The starting design is an antibody Fv modelled against a viral KTSC domain-containing protein. It sits across the target's strands and reaches the loops beside them. All structures here are computed, and every effect on binding comes from calculation rather than experiment.

Target sequence: MNKQEILNEFRKKQYFAFSFQKADGSVRYALGTNDNEYISKYWNPSKEGGYEEPEDVVRYFDVDANAWRSFRVDRFISMEPY

Starting design: VH: QVQLTESGPGLVAPSQSLSITCTVSGFSLTSYDVHWVRQPPGKGLEWLVVIHANGMTSYNSALKSRLSISKDNSKSQVFLKMNSLQTDDTAMYYCARSMWLQYWGQGTTLTVSS VL: DIELTQSPATLSVTPGDSVSLSCRASQSVGIFLHWYQQKSHESPRLLIKYASALESGIPSRFSGSGSGTDFTLSINSVETEDFGMYFCQQTRTLPLTFGGGTKLEIK

A model of the two together, with the target as the first chain:
Amino acid sequence: MNKQEILNEFRKKQYFAFSFQKADGSVRYALGTNDNEYISKYWNPSKEGGYEEPEDVVRYFDVDANAWRSFRVDRFISMEPY
Amino acid sequence: QVQLTESGPGLVAPSQSLSITCTVSGFSLTSYDVHWVRQPPGKGLEWLVVIHANGMTSYNSALKSRLSISKDNSKSQVFLKMNSLQTDDTAMYYCARSMWLQYWGQGTTLTVSS
Amino acid sequence: DIELTQSPATLSVTPGDSVSLSCRASQSVGIFLHWYQQKSHESPRLLIKYASALESGIPSRFSGSGSGTDFTLSINSVETEDFGMYFCQQTRTLPLTFGGGTKLEIK
């Protein structure tokens, strides 16, 4: 999947599950969210300067870590059921 | 109506190879991961292998020297092969969809015996 | 590999009792912990996903709690259909691993 296809899948639901391969070759299963009310409990956008997301990276808010995380587009594996 | 159905040989001799087929319906193998899990009689569950929607595979390291997995997306089939069978490979073998295994096949019994 | 330890190994109860089953992980799995029921001669059945989310079609007497390393499955007022094996499973990372199970049996 390309970056836009991944982002389209992530935007279908408030919470989304997926898998990707880490740099060390291991597979990580992740749960992300688009829920601004949830995110605001852990992150304040006014404290952080502008972040420009690299074209080959997707950024998401990780529910397990309660923090922004990212992965490489070419390491995305699949959407998982939530 | 998601469905997975395993088919295999039932009884094999030690040192032989196992080949089991998982036939799926109600979803595409290009969209979902398929896992193999086994359960020896009266015992717990052991995860064996996954084949991902994109074709990537990951094996249980304890068994990876003896396991291989492949699929034919157009036939909706996943193939598990296990070499060098021993009597302790006797188990029910299941295929299941996705990481938290929402949909399971009915399982197929393998008995490894002389 | 992440080891899951279930306790107790066996619970003997009378229908109507309320029970709690424990699952402990050797390292944090976050919320990536799921619960299954398995009756004799059947495939496992998903009960709880992501530690606490009840699967569709599962009676509300089942509930899950916990995060990180300590998890609990609770059954309020056990019914005769609830007797069988219960397994926890982690999906934080591969290999996927299962607990050894808790047998829920009639006293």

Numbering runs sequentially along each chain, and binder residues are marked VH or VL. In CDR-H3, VH S98, M99 and W100 cover the target's last residues, E80 to Y82, and VH M99 also reaches target Y29. VH D33 hydrogen-bonds to target S78, VH H52 lies against target V27 and I77, and VH M56 meets target Q21. VL F32 and L94 flank target Y29, VL Y50 rests on target Y82, and VL R92 forms a salt bridge with target D64. Each step is compared with the parent sequence, the best design up to that point.

Step 1 combines VH S98E with VL F32Y. The serine sits against target P81, and the phenylalanine against target Y29, A30 and D64. Probably, the pair leaves the binder binding much less tightly, and the parent sequence is kept. The variant has no reliable pose from which to read contacts. A glutamate near target E80 could be repelled, or the added hydroxyl could crowd the VL contact, but the two cannot be separated.

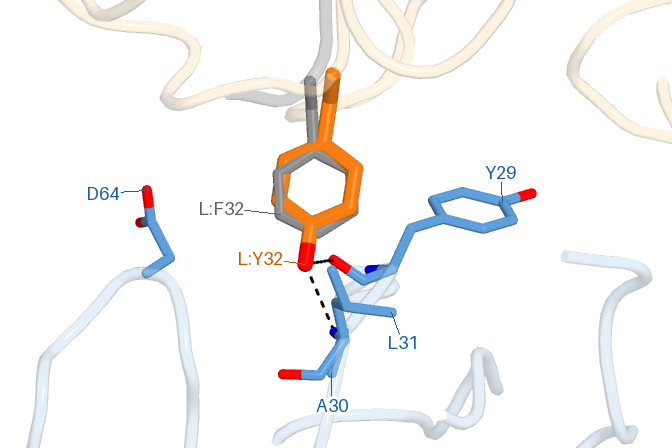
VL F32Y beside target Y29, A30, L31 and D64, with the old side chain gray, the new one orange and the target's residues blue. These views use one predicted model apiece and draw its polar contacts as dashes; the description keeps to bonds found in a majority of the models.

Step 2 is VL I31F, at a CDR-L1 residue whose backbone hydrogen-bonds to target D64. One would expect this variant to bind about as tightly as the parent sequence, which stays. The ring meets target V63, and VL R92 gains hydrogen bonds to the backbone of target Y29. However, VH W100 leaves target Y82 and VL F32 leaves target D64, so gains and losses may cancel.

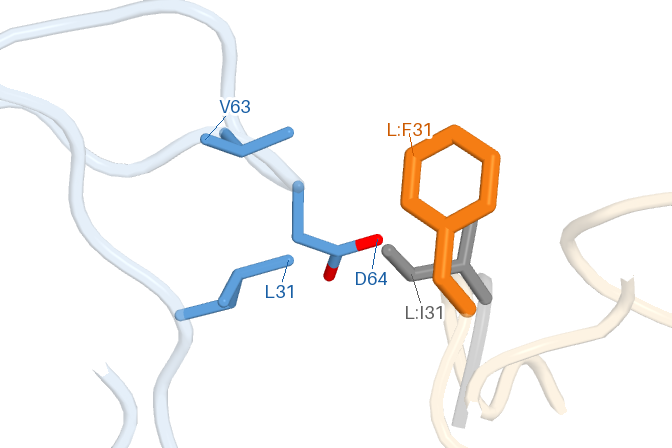
VL I31F with target L31, V63 and D64.

Step 3 pairs VH A53G with VL I31P. The alanine only grazes target S78, and the isoleucine makes the backbone bond to target D64. With both introduced, the predicted binding is neither tighter nor weaker, and neither is retained. The glycine makes no lasting contact. Proline has no backbone NH to donate but rests against target D64, while VL K49 reaches target Y82. The lost hydrogen bond therefore seems dispensable.

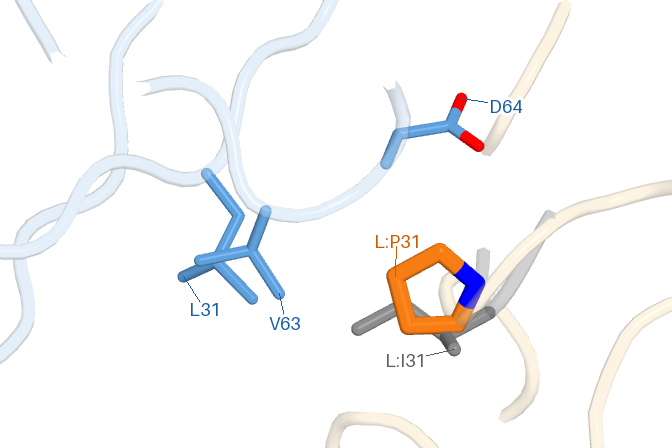
VL I31P with target L31, V63 and D64.

Step 4 is VH D33W/H52S. The aspartate bonds to target S78 near the like charge of target E80, and the histidine covers target V27 and I77. With this pair in place, the binder is predicted to bind far more loosely, so the parent sequence stands. No dependable pose emerges. Tryptophan may be too bulky here, and serine may leave a gap where the histidine ring lay; either could be responsible.

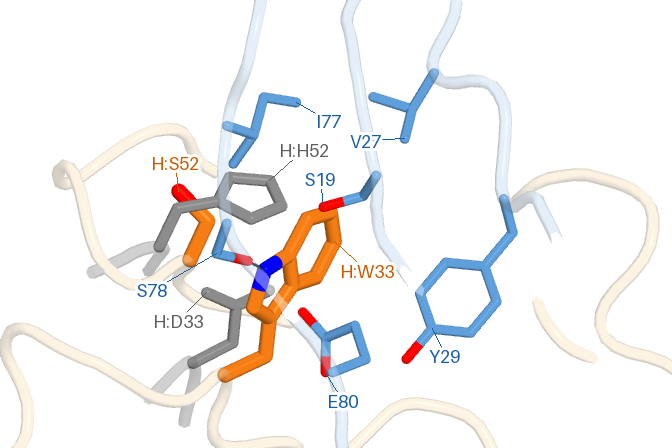
VH D33W/H52S with target S19, V27, Y29, I77, S78 and E80.

Step 5 is VH D33E alone, again replacing the CDR-H1 aspartate that bonds to target S78. Probably, it leaves the binder holding the target more tightly, and it becomes the parent sequence. The glutamate lies against target Y29 and hydrogen-bonds to it. VH Y32 gains target P81 and VH N54 takes over target I77 from VH H52, although VH M99 loses its hold on target E80. The like charge near target E80 remains, so the likely benefit is reach: one more methylene lets the acid engage the tyrosine.

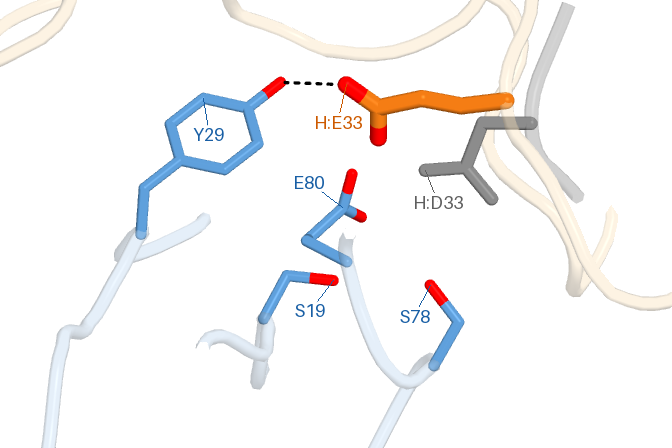
VH D33E with target S19, Y29, S78 and E80.

Step 6 is VH H52D, at the CDR-H2 histidine that now rests on target V27. One would expect the variant to bind far more weakly than the parent sequence, and it is dropped. Its pose is too uncertain to give contacts. Aspartate is a poor partner for valine and adds another acid near VH E33. Since the serine in step 4 also removes the ring, lost packing is a plausible common cause.

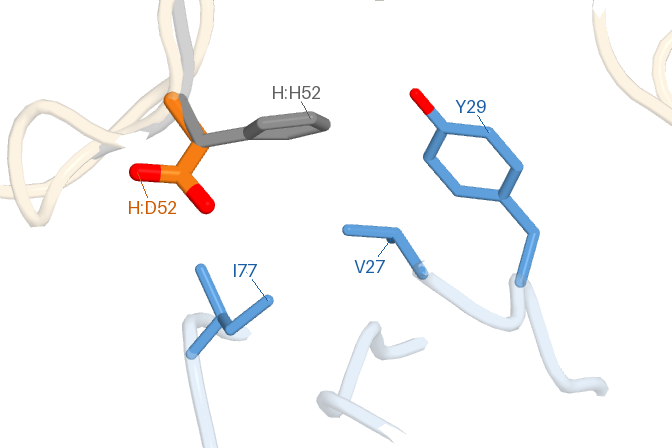
VH H52D, laid onto the earlier design's pose, with target V27, Y29 and I77.

Step 7 is VH M56L/W100F. The methionine touches target Q21, and the tryptophan spans target P81 and Y82. Once these are introduced, the Fv is predicted to be a tighter binder, and both are carried forward. Leucine keeps the contact with target Q21, phenylalanine keeps only target P81, and VH M99 regains its backbone hydrogen bond to target E80. The smaller ring may let CDR-H3 settle, or the less flexible leucine may help; neither is tested alone.

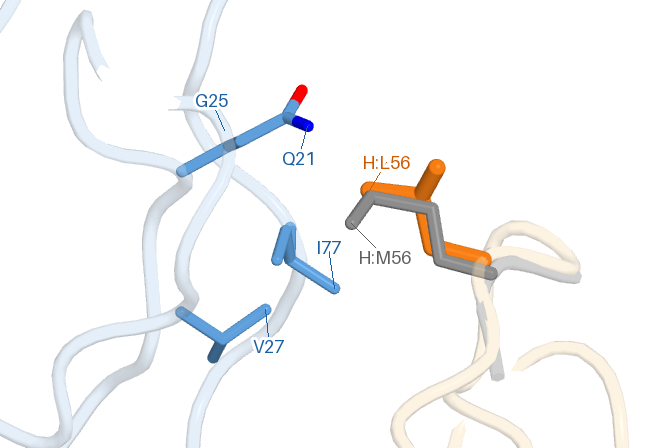
VH M56L with target Q21, G25, V27 and I77.

Step 8 combines VH S58I and VL L96M, whose original side chains just brush target V27 and Y29, respectively. With this variant, modelled binding is much as before, and the parent sequence is unchanged. Both new side chains make fuller contact with those same residues. VH H52 also regains target I77, and VL I31 its backbone bond to target D64. The contacts do not explain why this brings no advantage.

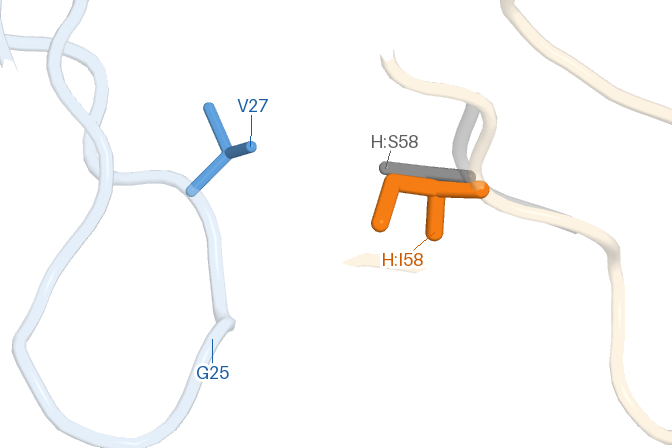
VH S58I with target G25 and V27.

Step 9 is VH S98I with VL I31R. The serine lies against target P81, and the VL isoleucine against target L31. Probably, the pair leaves the binder binding less tightly, and it is set aside. The arginine meets target V63 without forming a salt bridge, and VH I98 has no steady partner. VH H52 gains target Y29, but VH M99 loses its backbone bond to target E80. Together with step 1, this suggests that a larger residue at VH 98 disturbs CDR-H3, though a second substitution clouds both cases.

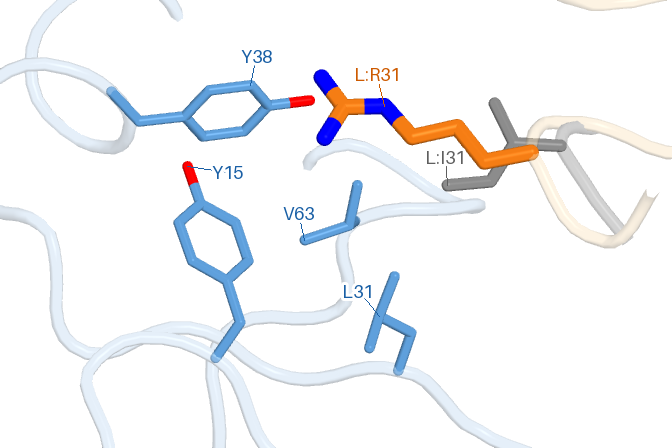
VL I31R with target Y15, L31, Y38 and V63.

Step 10 is VL T91N/L94F in CDR-L3. Both original residues lightly touch target Y29, and the leucine also skims target V27. One would expect this variant to bind more tightly than the parent sequence, which it replaces. Both new side chains press against target Y29, as does VH H52. VH M99 extends to target A17 and F18, while VH S98 and F100 come away from target P81. Enclosing the tyrosine with an amide and an aromatic ring is the likely gain, with the credit belonging to the pair.

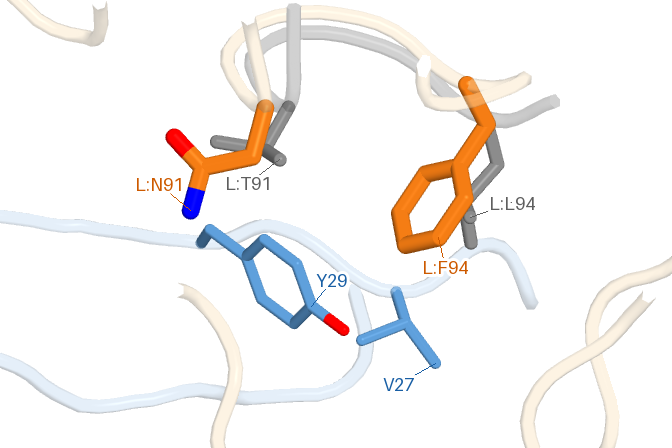
VL T91N/L94F with target V27 and Y29.

Step 11 is VL I31A, trimming a side chain that now touches target L31 and V63. Once it is introduced, the Fv is expected to be neither a tighter nor a weaker binder, and isoleucine stays. Alanine has no stable contact with the target. As phenylalanine and proline are also tolerated, this side chain probably contributes little.

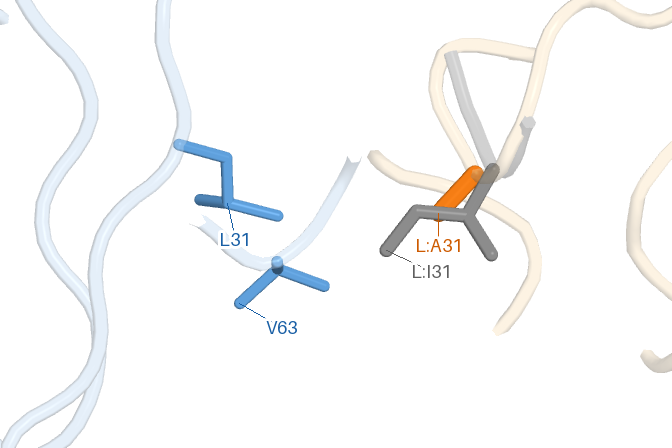
VL I31A with target L31 and V63.

Step 12 is VH M99K/F100W. The methionine lies along target A17, F18, Y29 and E80, with its backbone bonded to the last of these, and the phenylalanine touches target E80. With the pair in place, the binder is predicted to bind as before, so the parent sequence remains. Lysine keeps the backbone bond and adds a salt bridge to target E80 and a hydrogen bond to target S78. Tryptophan spreads over target A17, E80, P81 and Y82. Meanwhile, VH E33 stops packing against target Y29 and VL Y50 leaves target A17. These losses, and the cost of stripping water from a lysine, may offset the gains.

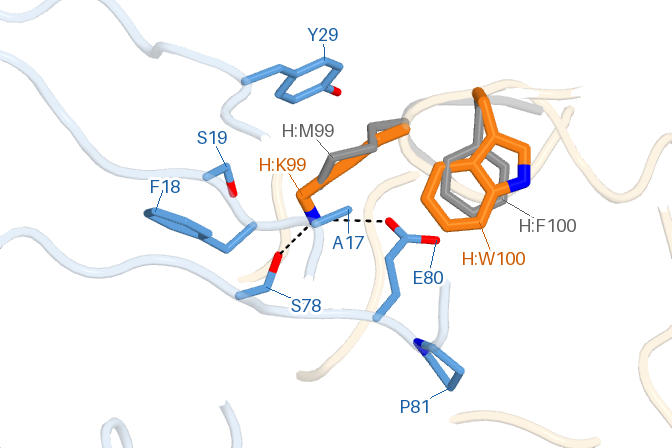
VH M99K/F100W with target A17, F18, S19, Y29, S78, E80 and P81.

Step 13 joins VH Y32F to VL F94W, changing the rings that rest on target P81 and Y29, respectively. Probably, the binder holds the target just as tightly, and neither substitution is kept. Both contacts survive. The tryptophan also lies against target V27 and hydrogen-bonds to its backbone, and VH H35 bonds to target Y29. An aromatic ring seems sufficient at each site, with no evident return from the extra bonds.

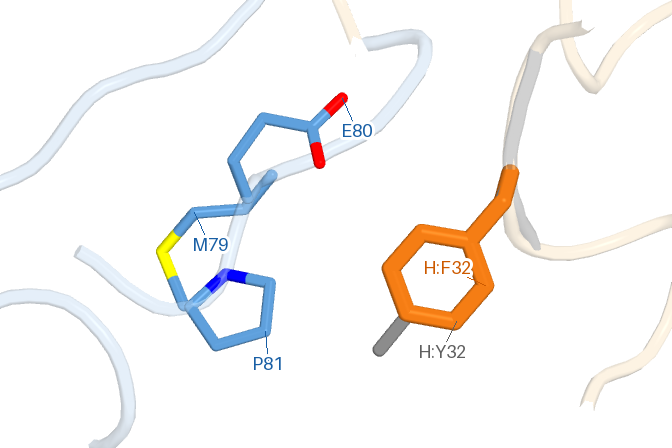
VH Y32F with target M79, E80 and P81.

Step 14 is VH M99R with VL N91T. The methionine contacts target A17, F18, Y29 and E80, and the asparagine target Y29. One would expect weaker binding than with the parent sequence, which is retained. Arginine forms a salt bridge to target E80 and bonds to the backbone of target F18, but no longer packs against target A17 or F18. Threonine scarcely reaches target Y29, and VL I31, F32 and Y50 each lose a contact, although VH F100 and VL L96 each gain one. Looser VL packing may outweigh the salt bridge, but either substitution could be the cause.

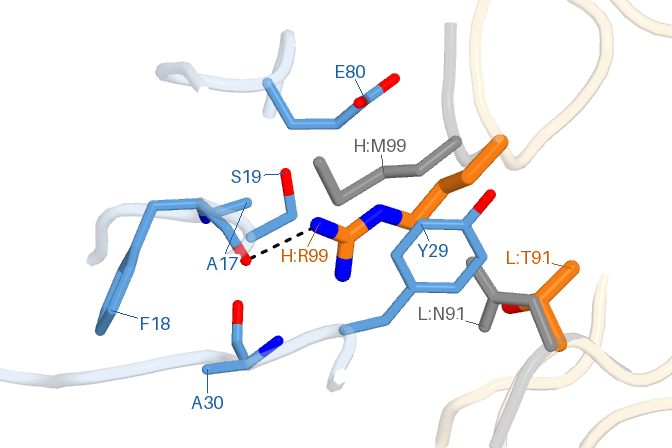
VH M99R and VL N91T with target A17, F18, S19, Y29, A30 and E80.

Step 15 is VH N54Y/M99F. The asparagine touches target I77, and the methionine spans target A17, F18, Y29 and E80. Once both are introduced, predicted binding is neither tighter nor weaker, and the parent sequence stays. Tyrosine keeps target I77, while phenylalanine adds target S19 and M79 to the methionine's partners. The backbone bond to target E80 disappears, VH Y32 leaves target P81 and VL Y50 leaves target A17, so the added bulk appears to trade some contacts for others.

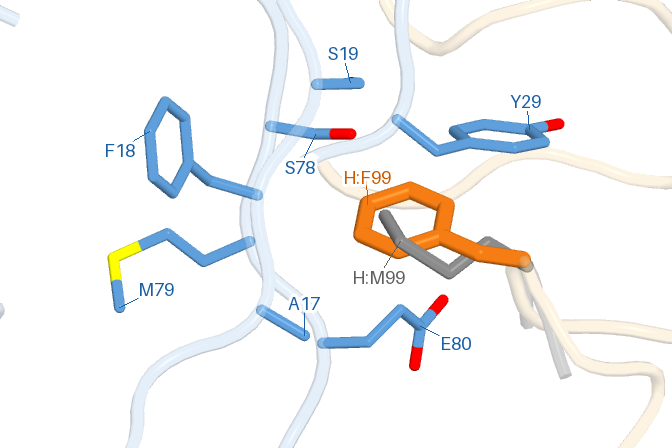
VH M99F with target A17, F18, S19, Y29, S78, M79 and E80.

The best design overall is the one from step 10, carrying VH D33E/M56L/W100F and VL T91N/L94F. It is predicted to bind far more tightly than the starting design, and its interface is modelled with confidence.

Final design: VH: QVQLTESGPGLVAPSQSLSITCTVSGFSLTSYEVHWVRQPPGKGLEWLVVIHANGLTSYNSALKSRLSISKDNSKSQVFLKMNSLQTDDTAMYYCARSMFLQYWGQGTTLTVSS VL: DIELTQSPATLSVTPGDSVSLSCRASQSVGIFLHWYQQKSHESPRLLIKYASALESGIPSRFSGSGSGTDFTLSINSVETEDFGMYFCQQNRTFPLTFGGGTKLEIK

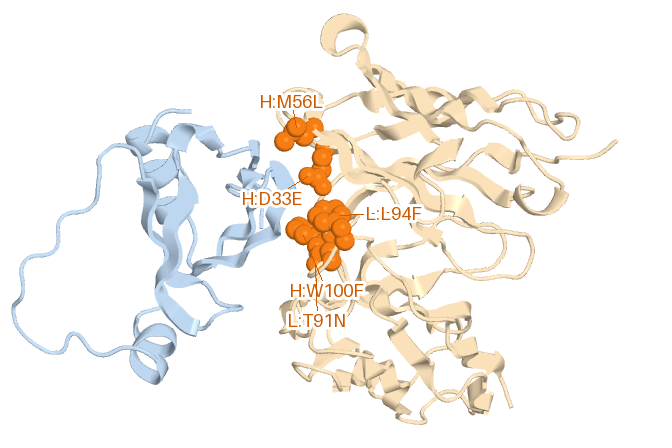
The final complex, with the target pale blue, the binder pale orange and the side chains that differ from the start as orange spheres.

The predictions favor a binder that surrounds target Y29 from both chains. That means glutamate at VH 33 for reach and a hydrogen bond, histidine at VH 52, phenylalanine at VL 32, and asparagine at VL 91 together with an aromatic ring at VL 94. Along the target's C-terminal stretch, they favor a ring at VH 32, a small serine at VH 98, and phenylalanine at VH 100 in combination with leucine at VH 56. VH 99 suits a side chain long enough to span target Y29 and E80, and methionine suffices. VL Y50 on target Y82 and the salt bridge from VL R92 to target D64 persist but are untested, while VL 31 accepts varied nonpolar residues.

The clearest substitution to avoid is aspartate at VH 52. Tryptophan at VH 33, serine at VH 52, larger residues at VH 98, tyrosine at VL 32 and arginine at VL 31 or VH 99 are also suspect, though each appears only in a pair. Neither a salt bridge to target E80 nor extra packing at the rim is, in these variants, enough to improve predicted binding.